# Editing a minibinder against prefoldin subunit beta

Target, prefoldin subunit beta from a Nitrososphaeria archaeon: MSEEIPAWLRERLARFEEMQRSLQAVQIQKRQIDLENSEIERALDELKKTSPEDAIYKFSGQILIKVNKDELVKELEEKLELNKTRISILAKQEEKLKQSLTELQSKISSALSGQPGALRES

Starting minibinder, 64 residues: RRITLVGFFAIAAGGDDAWLATPDPDDPTVVTLRSLDSGETLEVRSAYAFEPTPDPNRFRLRRP

This is the structural model for those sequences.
Amino acid sequence: MSEEIPAWLRERLARFEEMQRSLQAVQIQKRQIDLENSEIERALDELKKTSPEDAIYKFSGQILIKVNKDELVKELEEKLELNKTRISILAKQEEKLKQSLTELQSKISSALSGQPGALRES
Amino acid sequence: RRITLVGFFAIAAGGDDAWLATPDPDDPTVVTLRSLDSGETLEVRSAYAFEPTPDPNRFRLRRP
């Protein structure tokens, strides 16, 4: 019976599925960094409201340790800038994966139809 | 004494140097803070849930 998928098609379908999983992972990672940045910005806003008499603490594991406000602000601002760079890199990876998925889907479709386009790529 | 938990940090009136944070096992947004200086304990509510991680000494903060 001719129900078996040819090896070349199985490989392309497996690669397509793997790339879709990679795309989903990148999108989840971007969202996680976006949420972290929202919390950093909220923390910076709350720190601006503090008075000199306030004790400021940062988590180190389970322990809140008293820290200098200006140093904490600087640390959070540096993290925010680093995260903006990470998002930019992930956005480029996301776009590349989307483009590659579209191209692979087109190649699979052309190969199945037997069109002259399939001859160009195979 | 009043301690406010704001995600990654806390703000308090007063001068203790360090506090151990222990989340309530039944409600992870309720946290017991114990001063490492005086042993004083305070129960505070956080805007975040303190989720366990594979490292028993570390928590992940999650918005409920």

The target site had a helical face, including Glu39, Ala43, Glu46, Leu47 and Leu72, beside strands spanning Asp54 to Phe59 and Ile63 to Lys66. Binder residues 8 to 12 paired with the first of those strands through backbone hydrogen bonds, while residues 17 to 21 ran along the second and its adjoining loop.

All structures and outcomes here came from computation, and none was measured experimentally. Each trial was made from, and compared with, the best design so far, called the incumbent.

## Trial 1: Asp16Gln

Asp16Gln ranked lower than the starting design. The binder's loop residue Asp16 had hydrogen-bonded through its backbone to target Tyr57. Glutamine could offer the same backbone bond, and the variant had no reliable modelled placement, so the contacts left the loss unexplained.

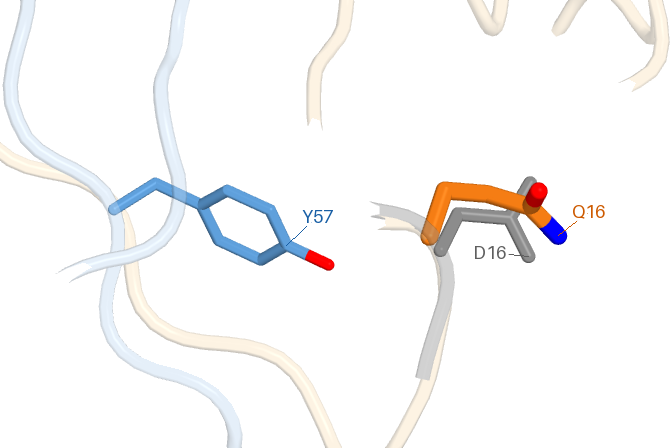
Asp16Gln beside target Tyr57, with the old side chain in gray, the new one in orange and the target in blue. These views use one predicted model apiece and draw its polar contacts as dashes; the text goes by what most predictions agree on, which may be fewer bonds.

## Trial 2: Ala21Val

Ala21Val was computed to be unfavorable. In the binder's third strand, Ala21 had rested against target Phe59 and paired with the backbone of target Gln62. The edited complex was too uncertain to interpret, though branched valine may have been awkward to accommodate in the starting design.

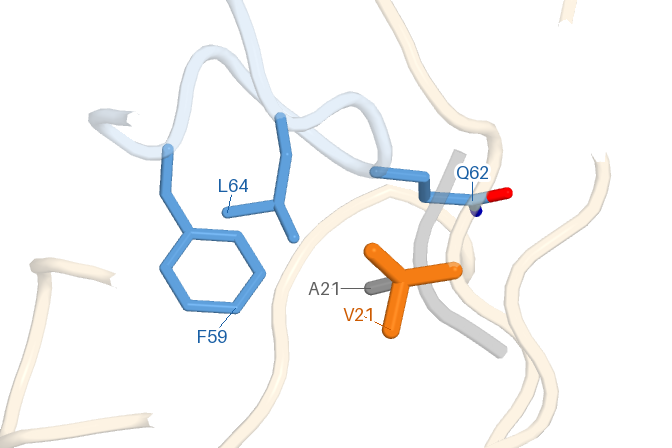
Ala21Val with target Phe59, Gln62 and Leu64.

## Trial 3: Phe9Lys

Phe9Lys was predicted to weaken binding. Phe9, in the binder's second strand, had nestled among target Ala43, Leu47 and Leu72. No dependable arrangement emerged for lysine, whose charge would probably be costly to bury in that nonpolar patch.

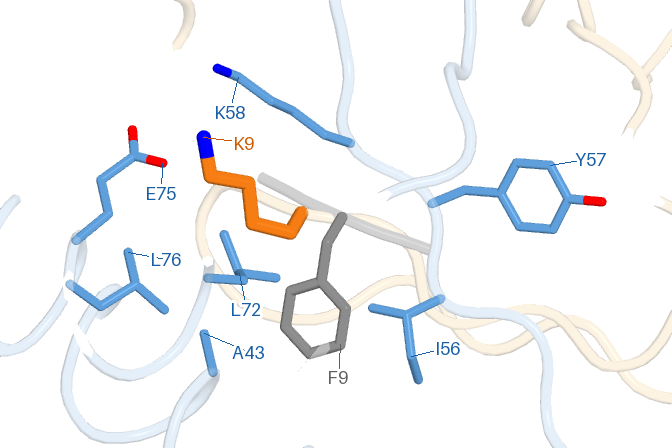
Phe9Lys with nearby target residues, including Ala43, Lys58 and Leu72.

## Trial 4: Phe50Leu

With Phe50Leu, the modelled interaction got weaker. Phe50, in the binder's sixth strand, had lain against target Phe59. Leucine is hydrophobic but lacks the ring, so aromatic contact may have mattered, although the variant could not be placed with confidence.

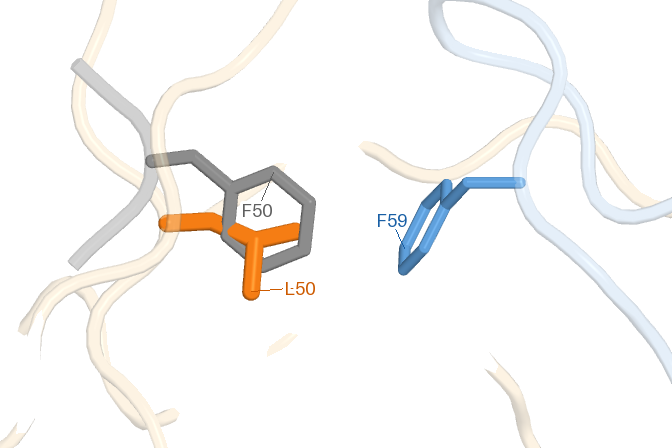
Phe50Leu beside target Phe59.

## Trial 5: Asp17Gln

Asp17Gln ranked about level with the incumbent and was not kept. This binder loop position retained its backbone hydrogen bond with target Lys66 but lost the salt bridge, and binder Gly15 lost its bond to the same lysine. The charge pairing apparently contributed little.

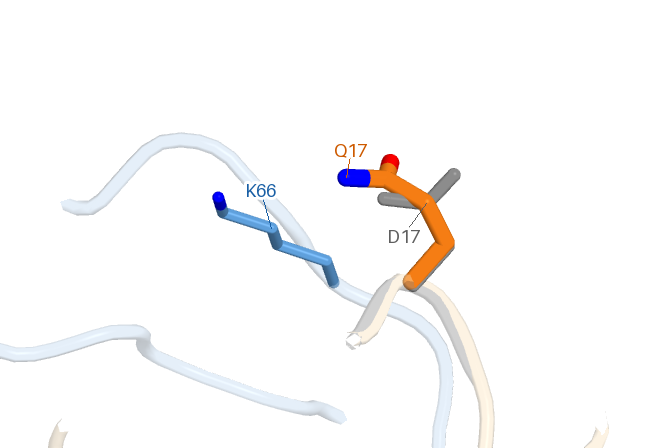
Asp17Gln beside target Lys66.

## Trial 6: Phe8Ile, Ala10Phe and Asn57Gln

Together, Phe8Ile, Ala10Phe and Asn57Gln ranked lower. The original binder residues had formed backbone hydrogen bonds with target Phe59, Tyr57 and Gln62, respectively. A ring at position 10 might have crowded the paired strands, but the new geometry was uncertain and no single edit could be blamed.

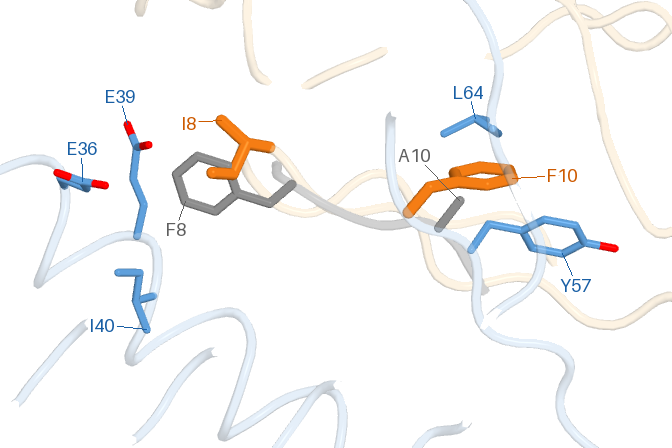
Ala10Phe and Phe8Ile with target Glu36, Glu39, Ile40, Tyr57 and Leu64.

## Trial 7: Phe9Pro

Phe9Pro was computed to be unfavorable. Where binder Phe9 had met the target's helices, proline gave no trustworthy placement. It restricts the backbone and lacks an amide hydrogen, so it plausibly distorted the strand while filling less of the hydrophobic patch.

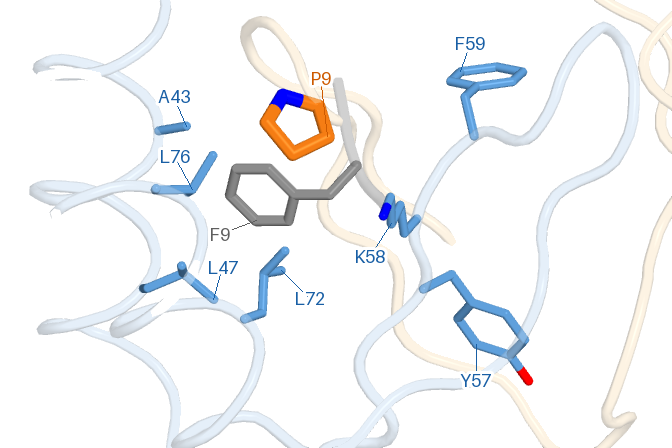
Phe9Pro with surrounding target residues, including Ala43, Leu47 and Leu72.

## Trial 8: Ala10Ser

Ala10Ser weakened the modelled interaction. Binder Ala10, in the second strand, had tucked against target Tyr57 and Leu64. Serine's contacts could not be established, but its hydroxyl may have lacked a partner in this largely nonpolar space.

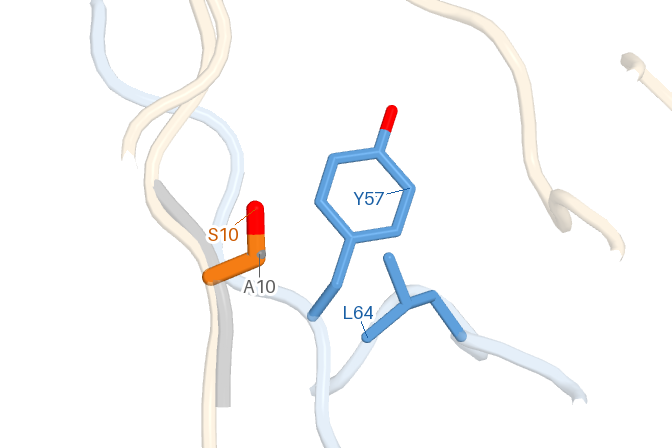
Ala10Ser with target Tyr57 and Leu64.

## Trial 9: Phe9Ile

Phe9Ile ranked far higher and replaced the starting design as the incumbent. Isoleucine kept contact with target Ala43 and Leu47 but not Leu72, while neighbouring binder Phe8 gained packing against target Ile40, Ala43 and Leu76. A compact, strand-favoring hydrophobic residue may have let this segment settle better against the helices. The gain came even though target Glu39 lost its hydrogen bond with binder Tyr48 and its salt bridge with binder Arg63.

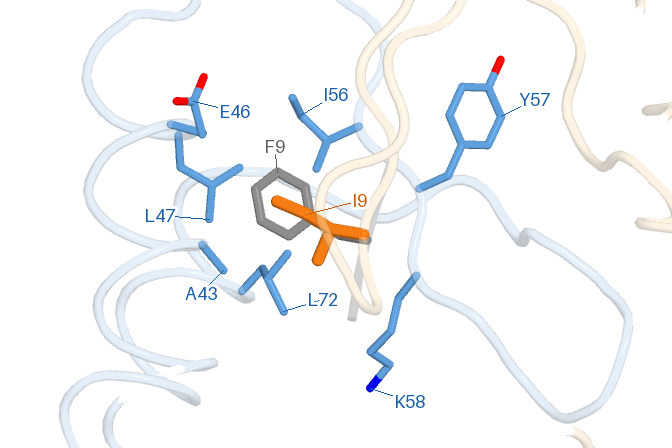
Phe9Ile among target residues including Ala43, Leu47, Ile56 and Leu72.

## Trial 10: Phe8Tyr, Ala12Leu and Ala21Val

The combination of Phe8Tyr, Ala12Leu and Ala21Val was predicted to strengthen binding, and all were carried forward. Each position kept its backbone pairing. Binder Leu12 added contact with target Tyr57, and binder Val21 reached target Gln62 and Leu64 as well as Phe59. Binder Tyr8 lacked the phenylalanine's helix packing in this model.

Elsewhere, binder Thr4, Val6 and Ile9 gained helix contacts, while binder Ala10 and Trp19 lost packing against target Tyr57 and Leu64, respectively. Fuller coverage of the target's surface may have helped, but no edit was isolated. Ala21Val had ranked lower alone, so either its effect depended on context or the other edits outweighed it.

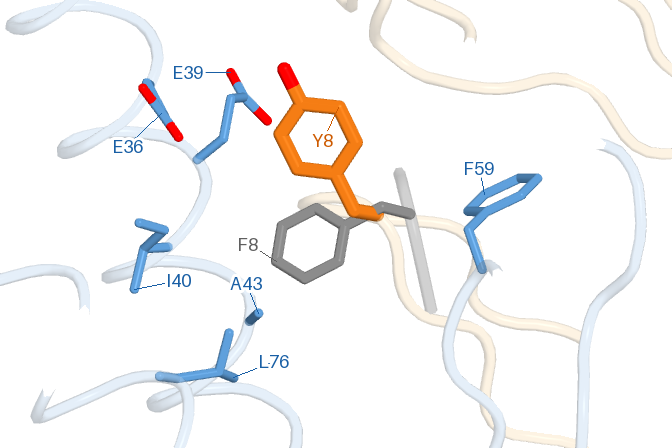
Phe8Tyr with target residues including Glu36, Glu39, Ile40 and Phe59.

## Trial 11: Leu12Met, Asp16Glu and Ala18Leu

With Leu12Met, Asp16Glu and Ala18Leu, the modelled interaction got much weaker. Binder Met12 and Glu16 preserved their predecessors' contacts, and Leu18 met target Ile65, whereas alanine had only grazed the target. Binder Trp19 regained target Leu64, while binder Leu36 lost target Ile63. These modest shifts did not explain so large a drop.

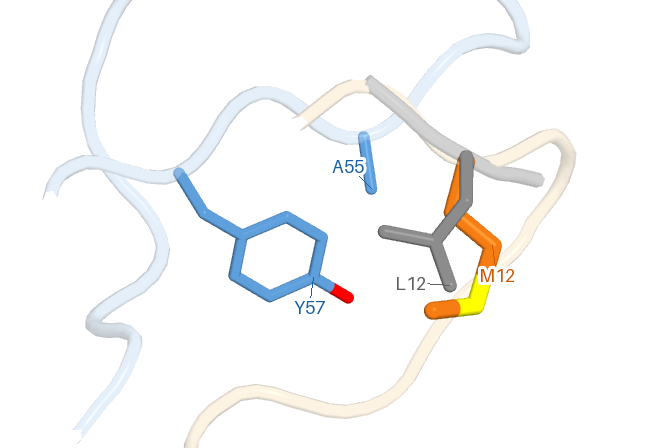
Leu12Met with target Ala55 and Tyr57.

## Trial 12: Ile11Thr

Ile11Thr was computed to be strongly unfavorable. From the binder's second strand, Ile11 had touched target Glu46, Leu47, Thr50, Asp54 and Ile56, of which threonine retained only Thr50 and Ile56. Both side chains branch near the backbone, so the loss probably reflected reduced nonpolar bulk between the target's helix and strand.

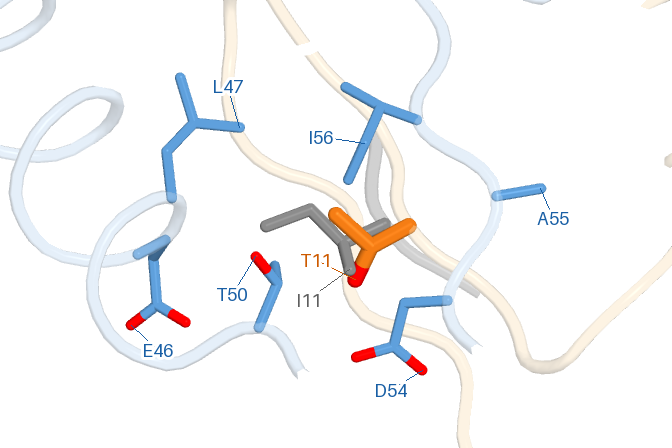
Ile11Thr with target Glu46, Leu47, Thr50, Asp54, Ala55 and Ile56.

## Trial 13: Gly7Pro

Gly7Pro ranked higher and became part of the incumbent. In this binder loop, glycine had scarcely reached target Glu39, whereas proline's ring rested against it. Proline may also have stiffened the loop in a shape suited to the helix.

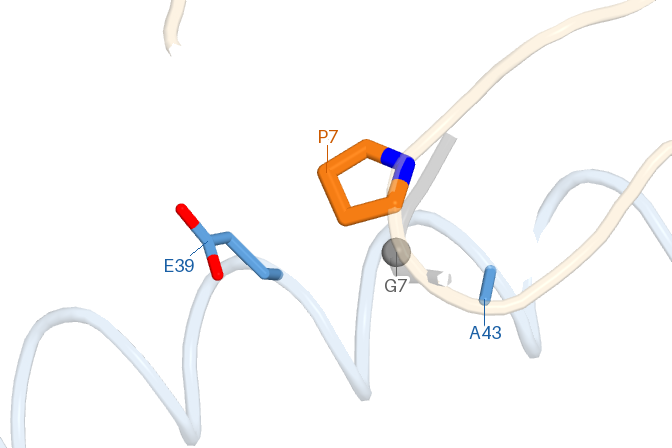
Gly7Pro with target Glu39 and Ala43.

## Trial 14: Ala10Lys

Ala10Lys was predicted to weaken binding greatly. Binder Ala10 had paired with the backbone of target Tyr57 and touched target Leu64, but the lysine variant yielded no reliable complex. Taken with the serine result, this suggested a snug space suited to a small, nonpolar side chain.

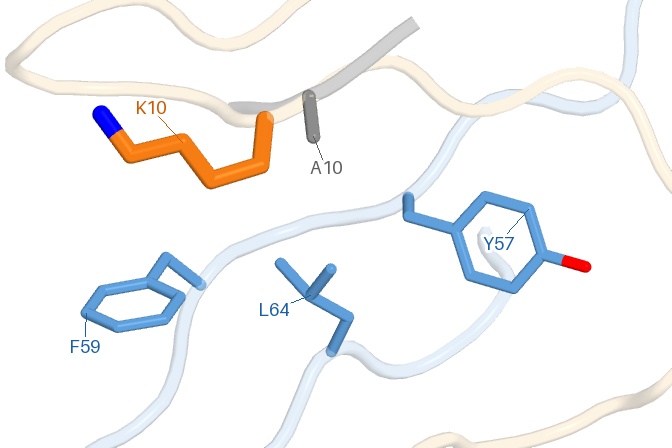
Ala10Lys with target Tyr57, Phe59 and Leu64.

## Trial 15: Val6Ser

Val6Ser was computed to be roughly neutral, and the incumbent stayed. Serine gave up the packing that valine, in the binder's first strand, had made with target Arg42, Ala43 and Glu46. Binder Pro7 and Val21 also lost contacts, as did the backbone of Tyr8. Binder Tyr48 and Arg63 renewed their bonds to target Glu39, which may have compensated.

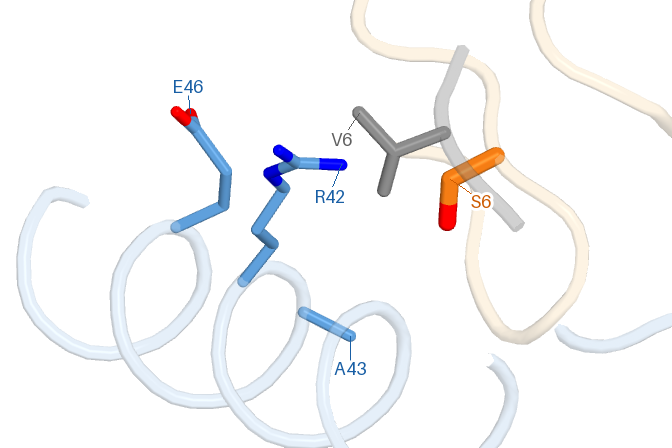
Val6Ser with target Arg42, Ala43 and Glu46.

## Trial 16: Pro7Arg, Tyr8Leu and Leu12Arg

The variant carrying Pro7Arg, Tyr8Leu and Leu12Arg ranked far lower. In the incumbent, binder Tyr8 by now hydrogen-bonded to target Glu36 and lay against target Glu39, Ile40 and Leu76, while binder Pro7 and Leu12 touched target Glu39 and Tyr57, respectively. The variant's placement was uncertain. Losing the tyrosine or putting flexible, charged residues at packing positions could each have hurt.

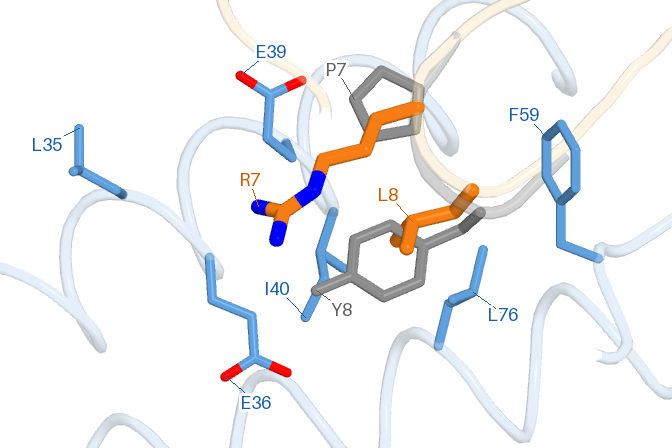
Tyr8Leu and Pro7Arg with target residues including Glu36, Glu39, Ile40 and Leu76.

## Trial 17: Arg62Asn

Arg62Asn left predicted binding about the same and was not adopted. Neither residue at this position in the binder's seventh strand made lasting contact with the target, which probably explained the indifference.

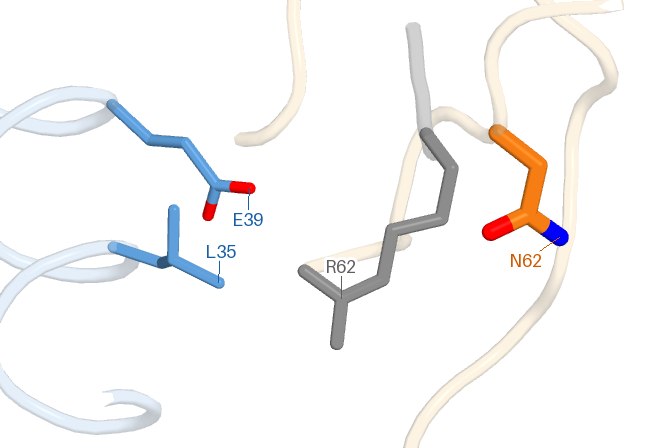
Arg62Asn with target Leu35 and Glu39.

## Trial 18: Leu61Gln

Leu61Gln made little difference to the modelled interaction and was not retained. Leucine, also in the binder's seventh strand, had only brushed target Glu39 and Phe59. Glutamine added a hydrogen bond to target Arg42, while the binder's own Phe59 lost contact with target Gln62. These changes may have cancelled, or both been minor.

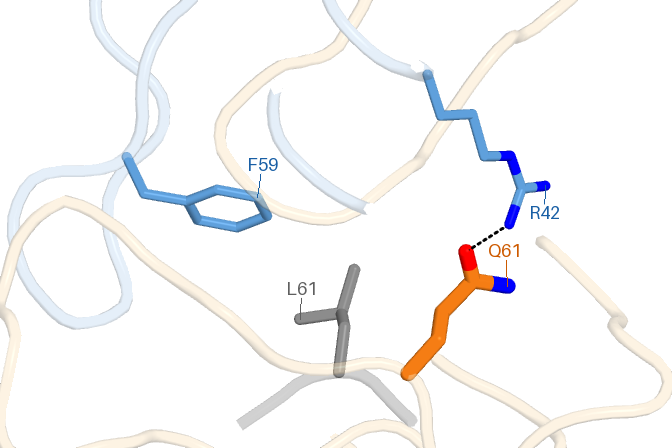
Leu61Gln with target Arg42 and Phe59.

## The final design and what the target favored

The best design came from trial 13 and carried Gly7Pro, Phe8Tyr, Phe9Ile, Ala12Leu and Ala21Val. It ranked far higher than the start, with a confidently predicted interface.

Final sequence: RRITLVPYIAILAGGDDAWLVTPDPDDPTVVTLRSLDSGETLEVRSAYAFEPTPDPNRFRLRRP

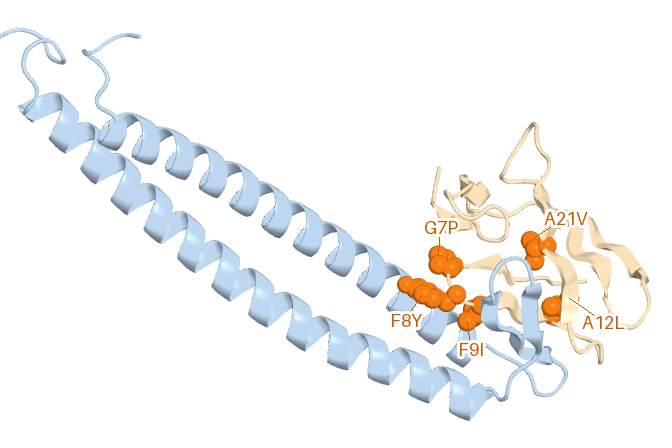
The whole final complex, with the target in pale blue, the binder in pale orange and side chains that differ from the start as orange spheres.

The predictions favored backbone pairing along both target strands, supported by well-fitted nonpolar side chains. The clearest preferences lay in the binder's second strand: isoleucine at 9 against target Ala43 and Leu47, small alanine at 10 beside target Leu64, and isoleucine at 11 bridging helix and strand. They also favored proline at binder loop position 7, phenylalanine over leucine at 50, and aspartate over glutamine at 16. Binder Tyr8, Leu12 and Val21 were supported only as a group.

The predictions disfavored charged or polar replacements at binder positions 9 to 11, and proline at 9. Removing a salt bridge at binder position 17 or adding a hydrogen bond at 61 changed little, suggesting that fit in the hydrophobic centre mattered more than polar contacts around it.